Design review of a minibinder against an HNH endonuclease

The starting design is an 83-residue helical minibinder that lays its first helix across a helix and neighbouring loops of the target, an HNH endonuclease.

Target sequence: MTTDDIWAEPYITEWNEDLTREHVKGRSMGWCEWCGKQHGTDMHHRRNRSQGGQWHPANVVHLCRDCHHWVTTNPADAEAVGLTLTHGQDLYDTPIALPLHDIYLHDNYLPKGRNA

Starting design: NDEELREIALAAVKPAVLLTKELGEEDPEYVNRYMERLKEMFRQMPQFLEEAIELLEKNRGKNGEYVEKVKEILEEVKKEVEQ

The two are predicted to dock like this:
Amino acid sequence: MTTDDIWAEPYITEWNEDLTREHVKGRSMGWCEWCGKQHGTDMHHRRNRSQGGQWHPANVVHLCRDCHHWVTTNPADAEAVGLTLTHGQDLYDTPIALPLHDIYLHDNYLPKGRNA
Amino acid sequence: NDEELREIALAAVKPAVLLTKELGEEDPEYVNRYMERLKEMFRQMPQFLEEAIELLEKNRGKNGEYVEKVKEILEEVKKEVEQ
């Protein structure tokens, strides 16, 4: 793991699965970012990998199994709240309200405040 | 599952530093709420405080101002739990 580079610059130019998982686990403090009531167990991609989605903190949300199941079985509702991105939506311009954080994801892949 | 809890506790300090840097002026209320959640987590897992503080100091680098702010928060919790 190359953790020194992660600390040096918030505009990290090379994210990968390990770095993203570490960041998202830390951001969530181990909780499901959607319900806030169960531990996160799944790393959900807002734009899935088959559609070109990457391991990146702005694209990945820590979910419990139940919320991940809900996202998978309710794609229209997930899209309406930003948990799933459709073709043409820009990752950095499509905010998501995460109830655990009471904020939106920042265009720098960090949580974004409700009033930002 | 103490190792998993340790990984979570240590992983939380970098996002705290980045949030302080990126949003400390633009959305201080959010940053304060995040820091309160960070403090509560460490109150419940005080055994990881020293390692988290070491991690912050090891990675002071060019973000030293923001690292120091987060470190002060963890030191506050350390004093609280030692009482």

Binder Ile8, Ala12 and Pro15 follow the target surface from His23 to Gly30. The binder's second helix gathers around target Met29, while its third helix and the following loop meet target Trp7. All structures and effects on binding here are computational calls, not measurements. Mutations are always in the binder, and each mutant is compared with the parent sequence, the best design so far.

1. Ile8 to Tyr with Lys14 to Leu leaves the predicted hold on the target far looser. The mutant cannot be placed reliably. In the parent sequence, Ile8 rests against target Met29 and Gly30, and Lys14 hydrogen-bonds to the backbone of target Ile6. A leucine side chain cannot make that bond, and tyrosine may be too bulky, so either could be responsible.

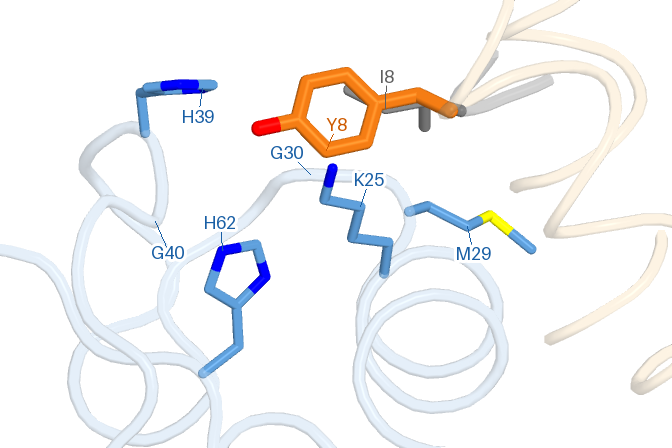
Binder Ile8 to Tyr, with the old side chain gray, the new one orange, and target residues including Met29 and Gly30 blue. In every panel, a dashed line is a polar contact in that particular model; only those that persist from model to model count as bonds in the text.

2. For Glu7 to Arg with Met41 to Lys, we'd expect much weaker binding. No dependable pose emerges. Met41 lay against target Met29, a greasy contact that probably suits lysine poorly. Glu7 grazed target Lys25, which an arginine might repel.

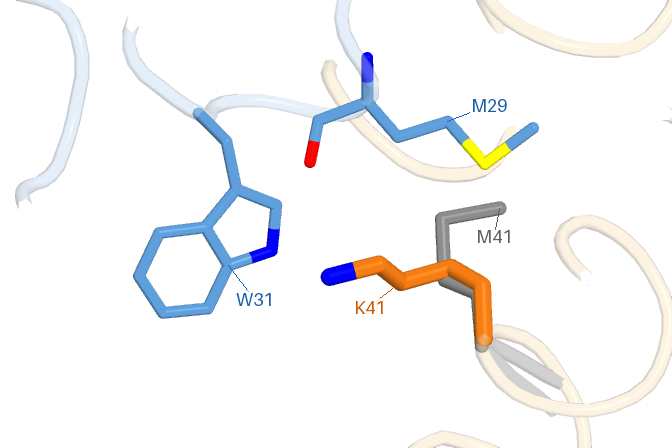
Binder Met41 to Lys, laid onto the parent sequence's pose, with target Met29 and Trp31.

3. Ala11 to Tyr, Ala12 to Lys, Pro15 to Arg and Leu55 to Asn produce far weaker predicted binding. The first three sites lay against or near target Gly26, and Leu55 touched target Trp7. Crowding or added positive charge near target Lys25 and Arg27 is plausible, but the complex is too uncertain to tell.

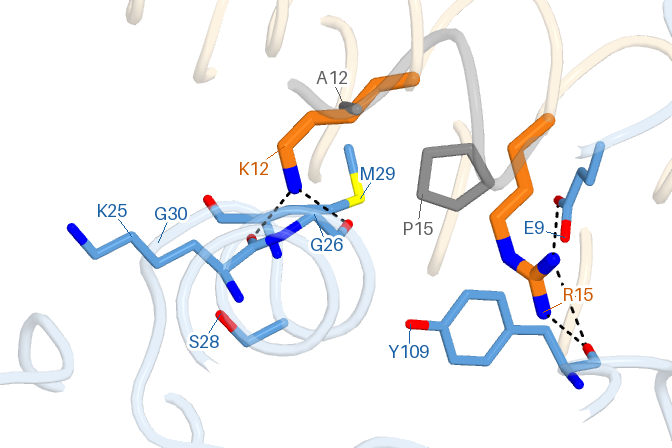
Binder Pro15 to Arg and Ala12 to Lys, with target residues including Lys25, Gly26 and Met29.

4. It would seem that Leu38 to Phe with Glu50 to Asp leaves computed affinity about where it was. Either side chain at 38 reaches target Met29, and position 50 stays off the interface. The Tyr34 hydrogen bond to target Gly26 drops out without evident cost. The parent sequence stands.

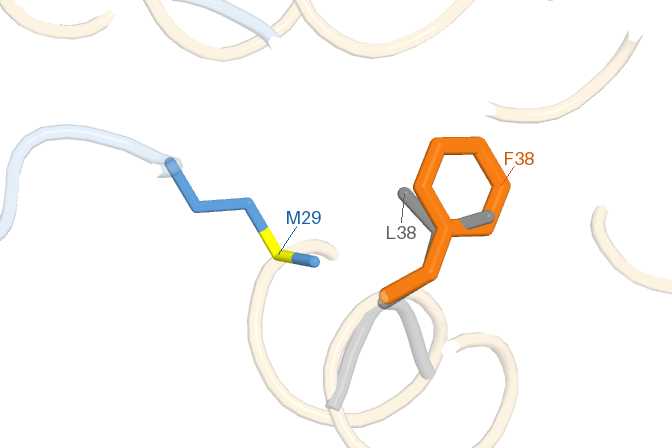
Binder Leu38 to Phe, with target Met29.

5. When Asp2 to Leu and Lys21 to Arg are introduced, predicted binding improves. Position 2 has no lasting target contact in either form. Lys21 leaned on target Pro10, whereas arginine brushes target Trp7, Glu9 and Pro10. These light contacts do not explain the gain. Both mutations enter the parent sequence.

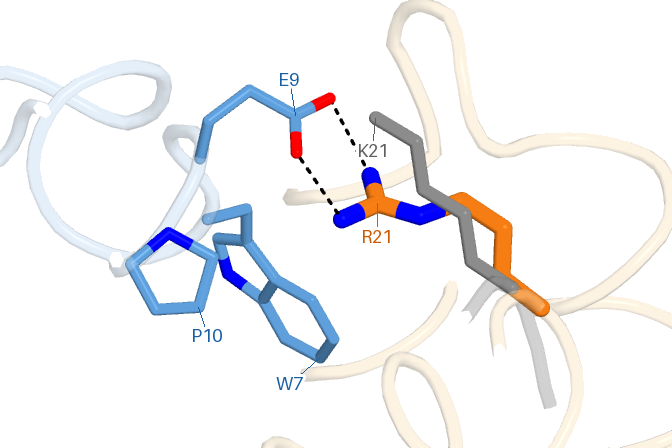
Binder Lys21 to Arg, with target Trp7, Glu9 and Pro10.

6. Ala11 to Ser, Glu22 to Lys, Glu26 to Gln and Tyr34 to Phe leave the modelled grip much looser. No trustworthy pose remains. The first three sites made only glancing contacts, while Tyr34 hydrogen-bonded to the backbone of target Gly26. Losing its hydroxyl may contribute, although mutant 4 shed that bond harmlessly.

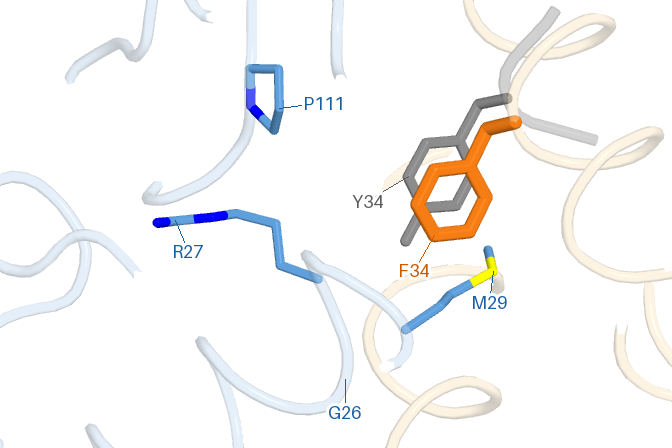
Binder Tyr34 to Phe, with target Gly26, Arg27, Met29 and Pro111.

7. For Arg37 to Ile with Leu56 to Val, we'd expect binding far weaker than the parent sequence's. Arg37 lay along target Met29 and Leu100, and Leu56 against target Trp7. The shorter, beta-branched replacements may reach less well and unsettle their helices, though there is no reliable structure to confirm it.

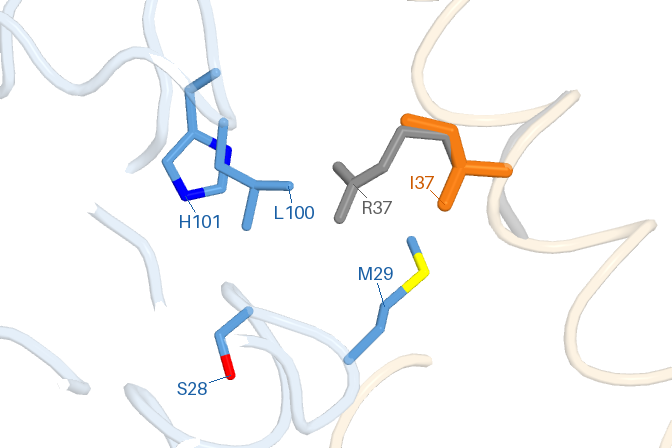
Binder Arg37 to Ile, laid onto the parent sequence's pose, with target residues including Met29 and Leu100.

8. Leu18 to Phe, Asp27 to Glu, Leu56 to Val and Lys58 to Phe produce a large drop in predicted binding. Leu18 had touched target Leu110 and Asp27 target Gly113, while Lys58 had no steady partner. The new contacts are uncertain. Valine at 56 recurs from mutant 7, casting suspicion on that change beside target Trp7 without isolating it.

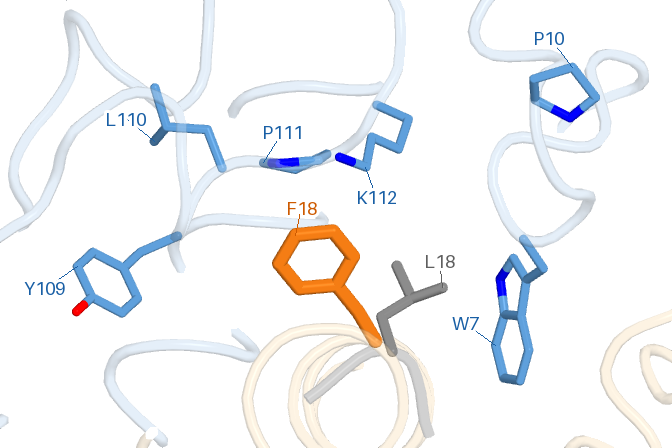
Binder Leu18 to Phe, with target residues including Trp7, Pro10 and Leu110.

9. Pro15 to Phe with Arg60 to Val appears to leave computed affinity far higher. Phenylalanine keeps proline's contacts with target Gly26 and Arg27 and adds target His23, while position 60 stays off the interface. The binder shifts, so that Glu7 forms a salt bridge with target Lys25 and Arg21 bonds to the backbone of target Glu9. The ring probably covers the target helix better, and removing proline may regularize the binder's own. Both mutations are carried forward.

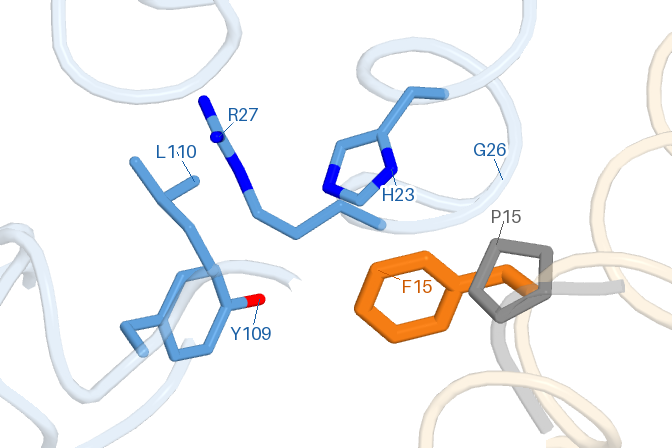
Binder Pro15 to Phe, with target residues including His23, Gly26 and Arg27.

10. When Arg37 to Ser and Leu55 to Val are introduced, predicted binding is essentially unchanged. Serine keeps contact with target Met29 but loses target Leu100, and valine still reaches target Trp7. Both sites seem to tolerate smaller residues, but neither mutation is kept.

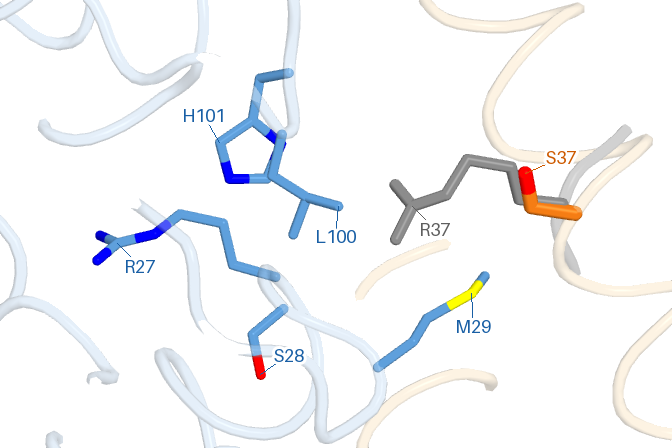
Binder Arg37 to Ser, with target residues including Met29 and Leu100.

11. Leu5 to Glu, Glu22 to Gln, Leu38 to Phe and Gln44 to Glu leave the predicted hold tighter. Position 22 trades a contact with target Pro111 for one with target Leu110 and a hydrogen bond to the backbone of target Pro10, plausibly because an amide can donate where a carboxylate cannot. Phe38 only skims target Met29, and positions 5 and 44 have no steady partners. New salt bridges join Glu4 to target Lys25 and Lys14 to target Asp5. Credit cannot be apportioned, and all four mutations join the parent sequence.

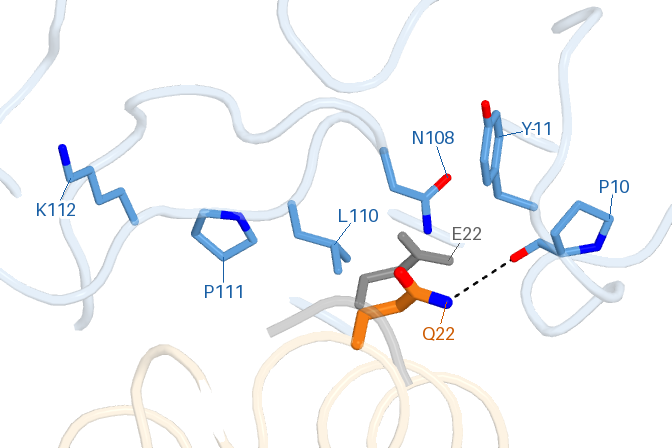
Binder Glu22 to Gln, with target residues including Pro10, Leu110 and Pro111.

12. For Ala11 to Lys with Leu56 to Gln, we'd expect much weaker binding. Position 11 still meets target Glu22 and Lys25, and position 56 target Trp7, but Lys14 loses its salt bridge to target Asp5. Lysine may disturb that charged cluster, and polar glutamine is probably a poorer partner for the indole ring.

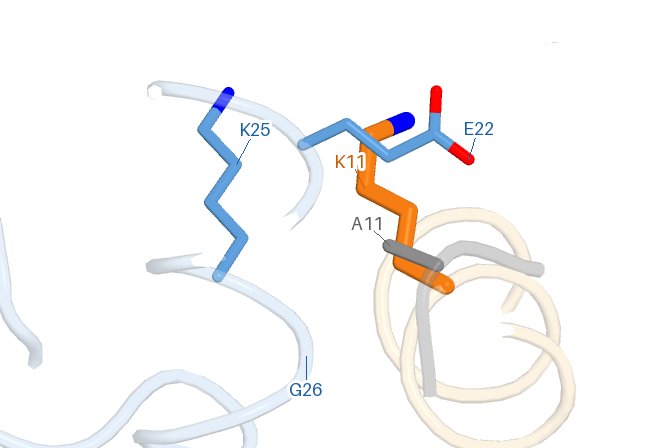
Binder Ala11 to Lys, with target Glu22, Lys25 and Gly26.

13. Arg21 to Lys with Tyr34 to Lys produces weaker modelled binding. The pose shifts, and Arg21's hydrogen bonds to the backbone of target Trp7, Ala8 and Pro10 give way to a salt bridge with target Glu9. Position 34 loses its bond to target Gly26 and hardly reaches target Met29. Charge alone apparently does not replace the combined work of guanidinium and phenol.

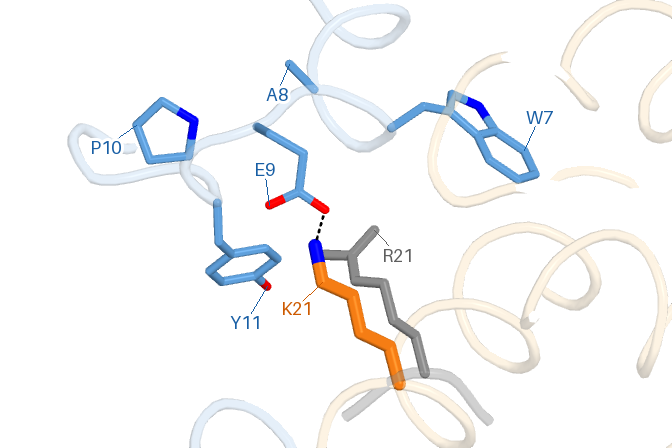
Binder Arg21 to Lys, with target Trp7 through Tyr11.

14. It would seem that Ala11 to Ser with Tyr34 to Arg leaves predicted affinity lower. Serine keeps alanine's neighbours. Arginine bonds to the backbone of target Arg27 instead of Gly26 and gives up tyrosine's packing against target Arg27 and Met29, suggesting that the ring matters. The bridge from Lys14 to target Asp5 also goes.

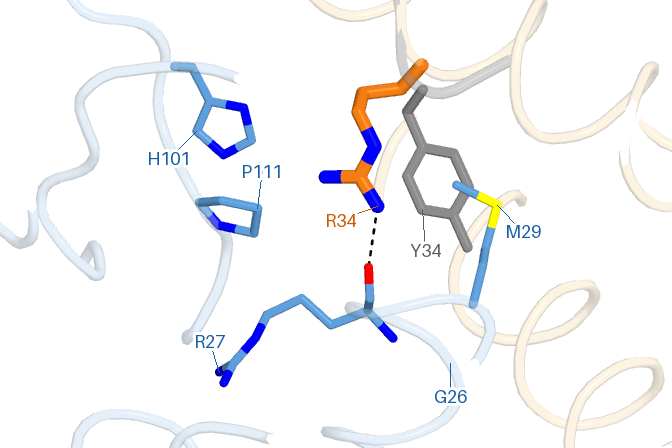
Binder Tyr34 to Arg, with target residues including Gly26, Arg27 and Met29.

15. When Ala11 to Leu, Glu26 to Phe, Asp27 to His and Asn63 to Val are introduced, computed binding weakens. Leucine retains alanine's contacts, and positions 26 and 27 were already marginal. Val63 touches target Trp7 but lacks asparagine's hydrogen bonds to target Trp7 and Glu9. That is a likely cost, as are the lost salt bridges from Glu4 to target Lys25 and Lys14 to target Asp5.

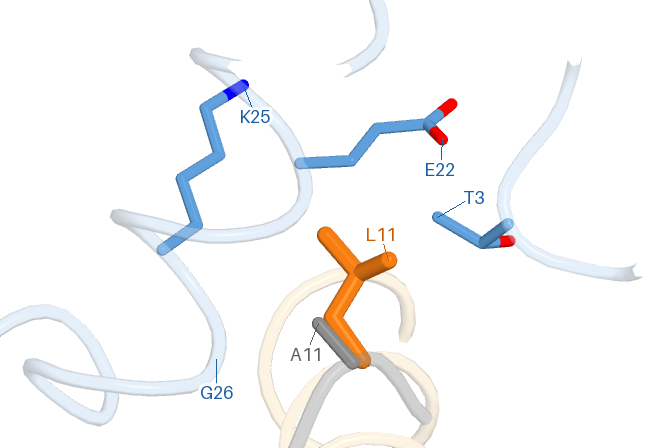
Binder Ala11 to Leu, with target residues including Glu22 and Lys25.

16. Ala11 to Phe, Lys14 to His, Arg21 to Asn and Lys62 to Ala leave the expected hold looser. His14 stays against target Ile6 and Trp7 but lacks lysine's salt bridges to target Asp5 and Glu22. Asn21 loses arginine's backbone bonds, and position 62 leaves target Trp7. Phe11 still meets target Lys25, but Glu4 and Glu7 no longer pair with that lysine. The thinner polar network probably explains the decline.

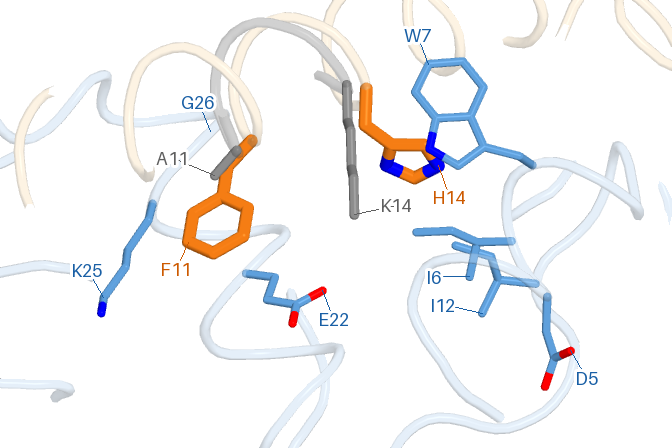
Binder Lys14 to His and Ala11 to Phe, with target residues including Asp5, Trp7, Glu22 and Lys25.

17. For Phe15 to Glu with Arg21 to Lys, we'd expect weaker binding than the parent sequence's. Glutamate hydrogen-bonds to target His23 and stays against target Gly26 and Arg27, but loses the ring's contact with target Pro111. Lysine merely grazes target Glu9 and Pro10. The new bond seemingly cannot repay the lost aromatic surface and arginine hydrogen bonds.

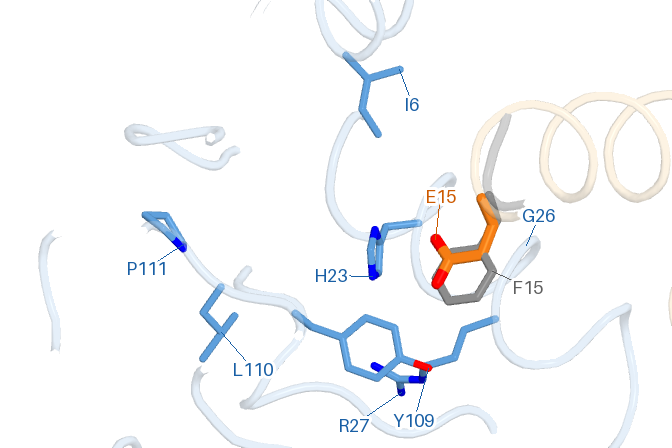
Binder Phe15 to Glu, with target residues including His23, Gly26, Arg27 and Pro111.

The best design overall is mutant 11, which has a confidently modelled interface and is predicted to bind far better than the start. It carries Asp2 to Leu, Leu5 to Glu, Pro15 to Phe, Lys21 to Arg, Glu22 to Gln, Leu38 to Phe, Gln44 to Glu and Arg60 to Val.

Final design: NLEEEREIALAAVKFAVLLTRQLGEEDPEYVNRYMERFKEMFREMPQFLEEAIELLEKNVGKNGEYVEKVKEILEEVKKEVEQ

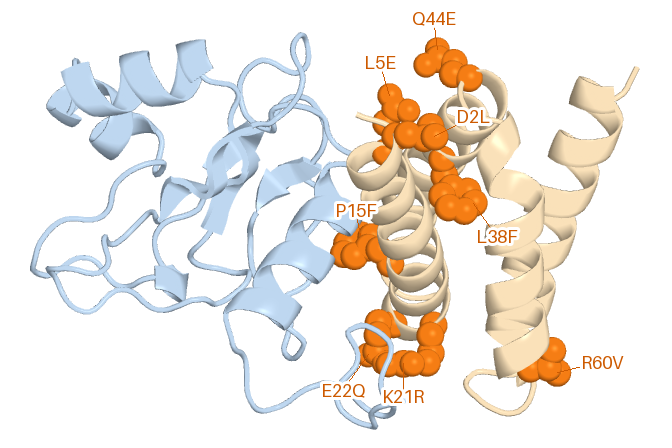
The final complex, with the target pale blue, the binder pale orange, and side chains that differ from the start as orange spheres.

No mutation was tested alone, so this target's preferences are inferred. The predictions favor an aromatic ring at binder position 15 over target His23, Gly26 and Arg27, leucine at 56 against target Trp7, and tyrosine at 34 with nonpolar residues at 8 and 41 around target Met29. They also favor hydrogen bonds to the target backbone from Trp7 to Pro10, supplied by binder Arg21, Gln22 and Asn63. Matching charges complete the interface, with lysine at 14 for target Asp5 and Glu22, and glutamates at 4 and 7 for target Lys25.

Binder positions 37, 38 and 55 allow some latitude. Position 11 is best left as alanine, since every mutant that replaced it fared worse. The predictions likewise argue against proline or a charge at 15, lysine or asparagine at 21, a basic residue at 34, and a shorter or polar side chain at 56.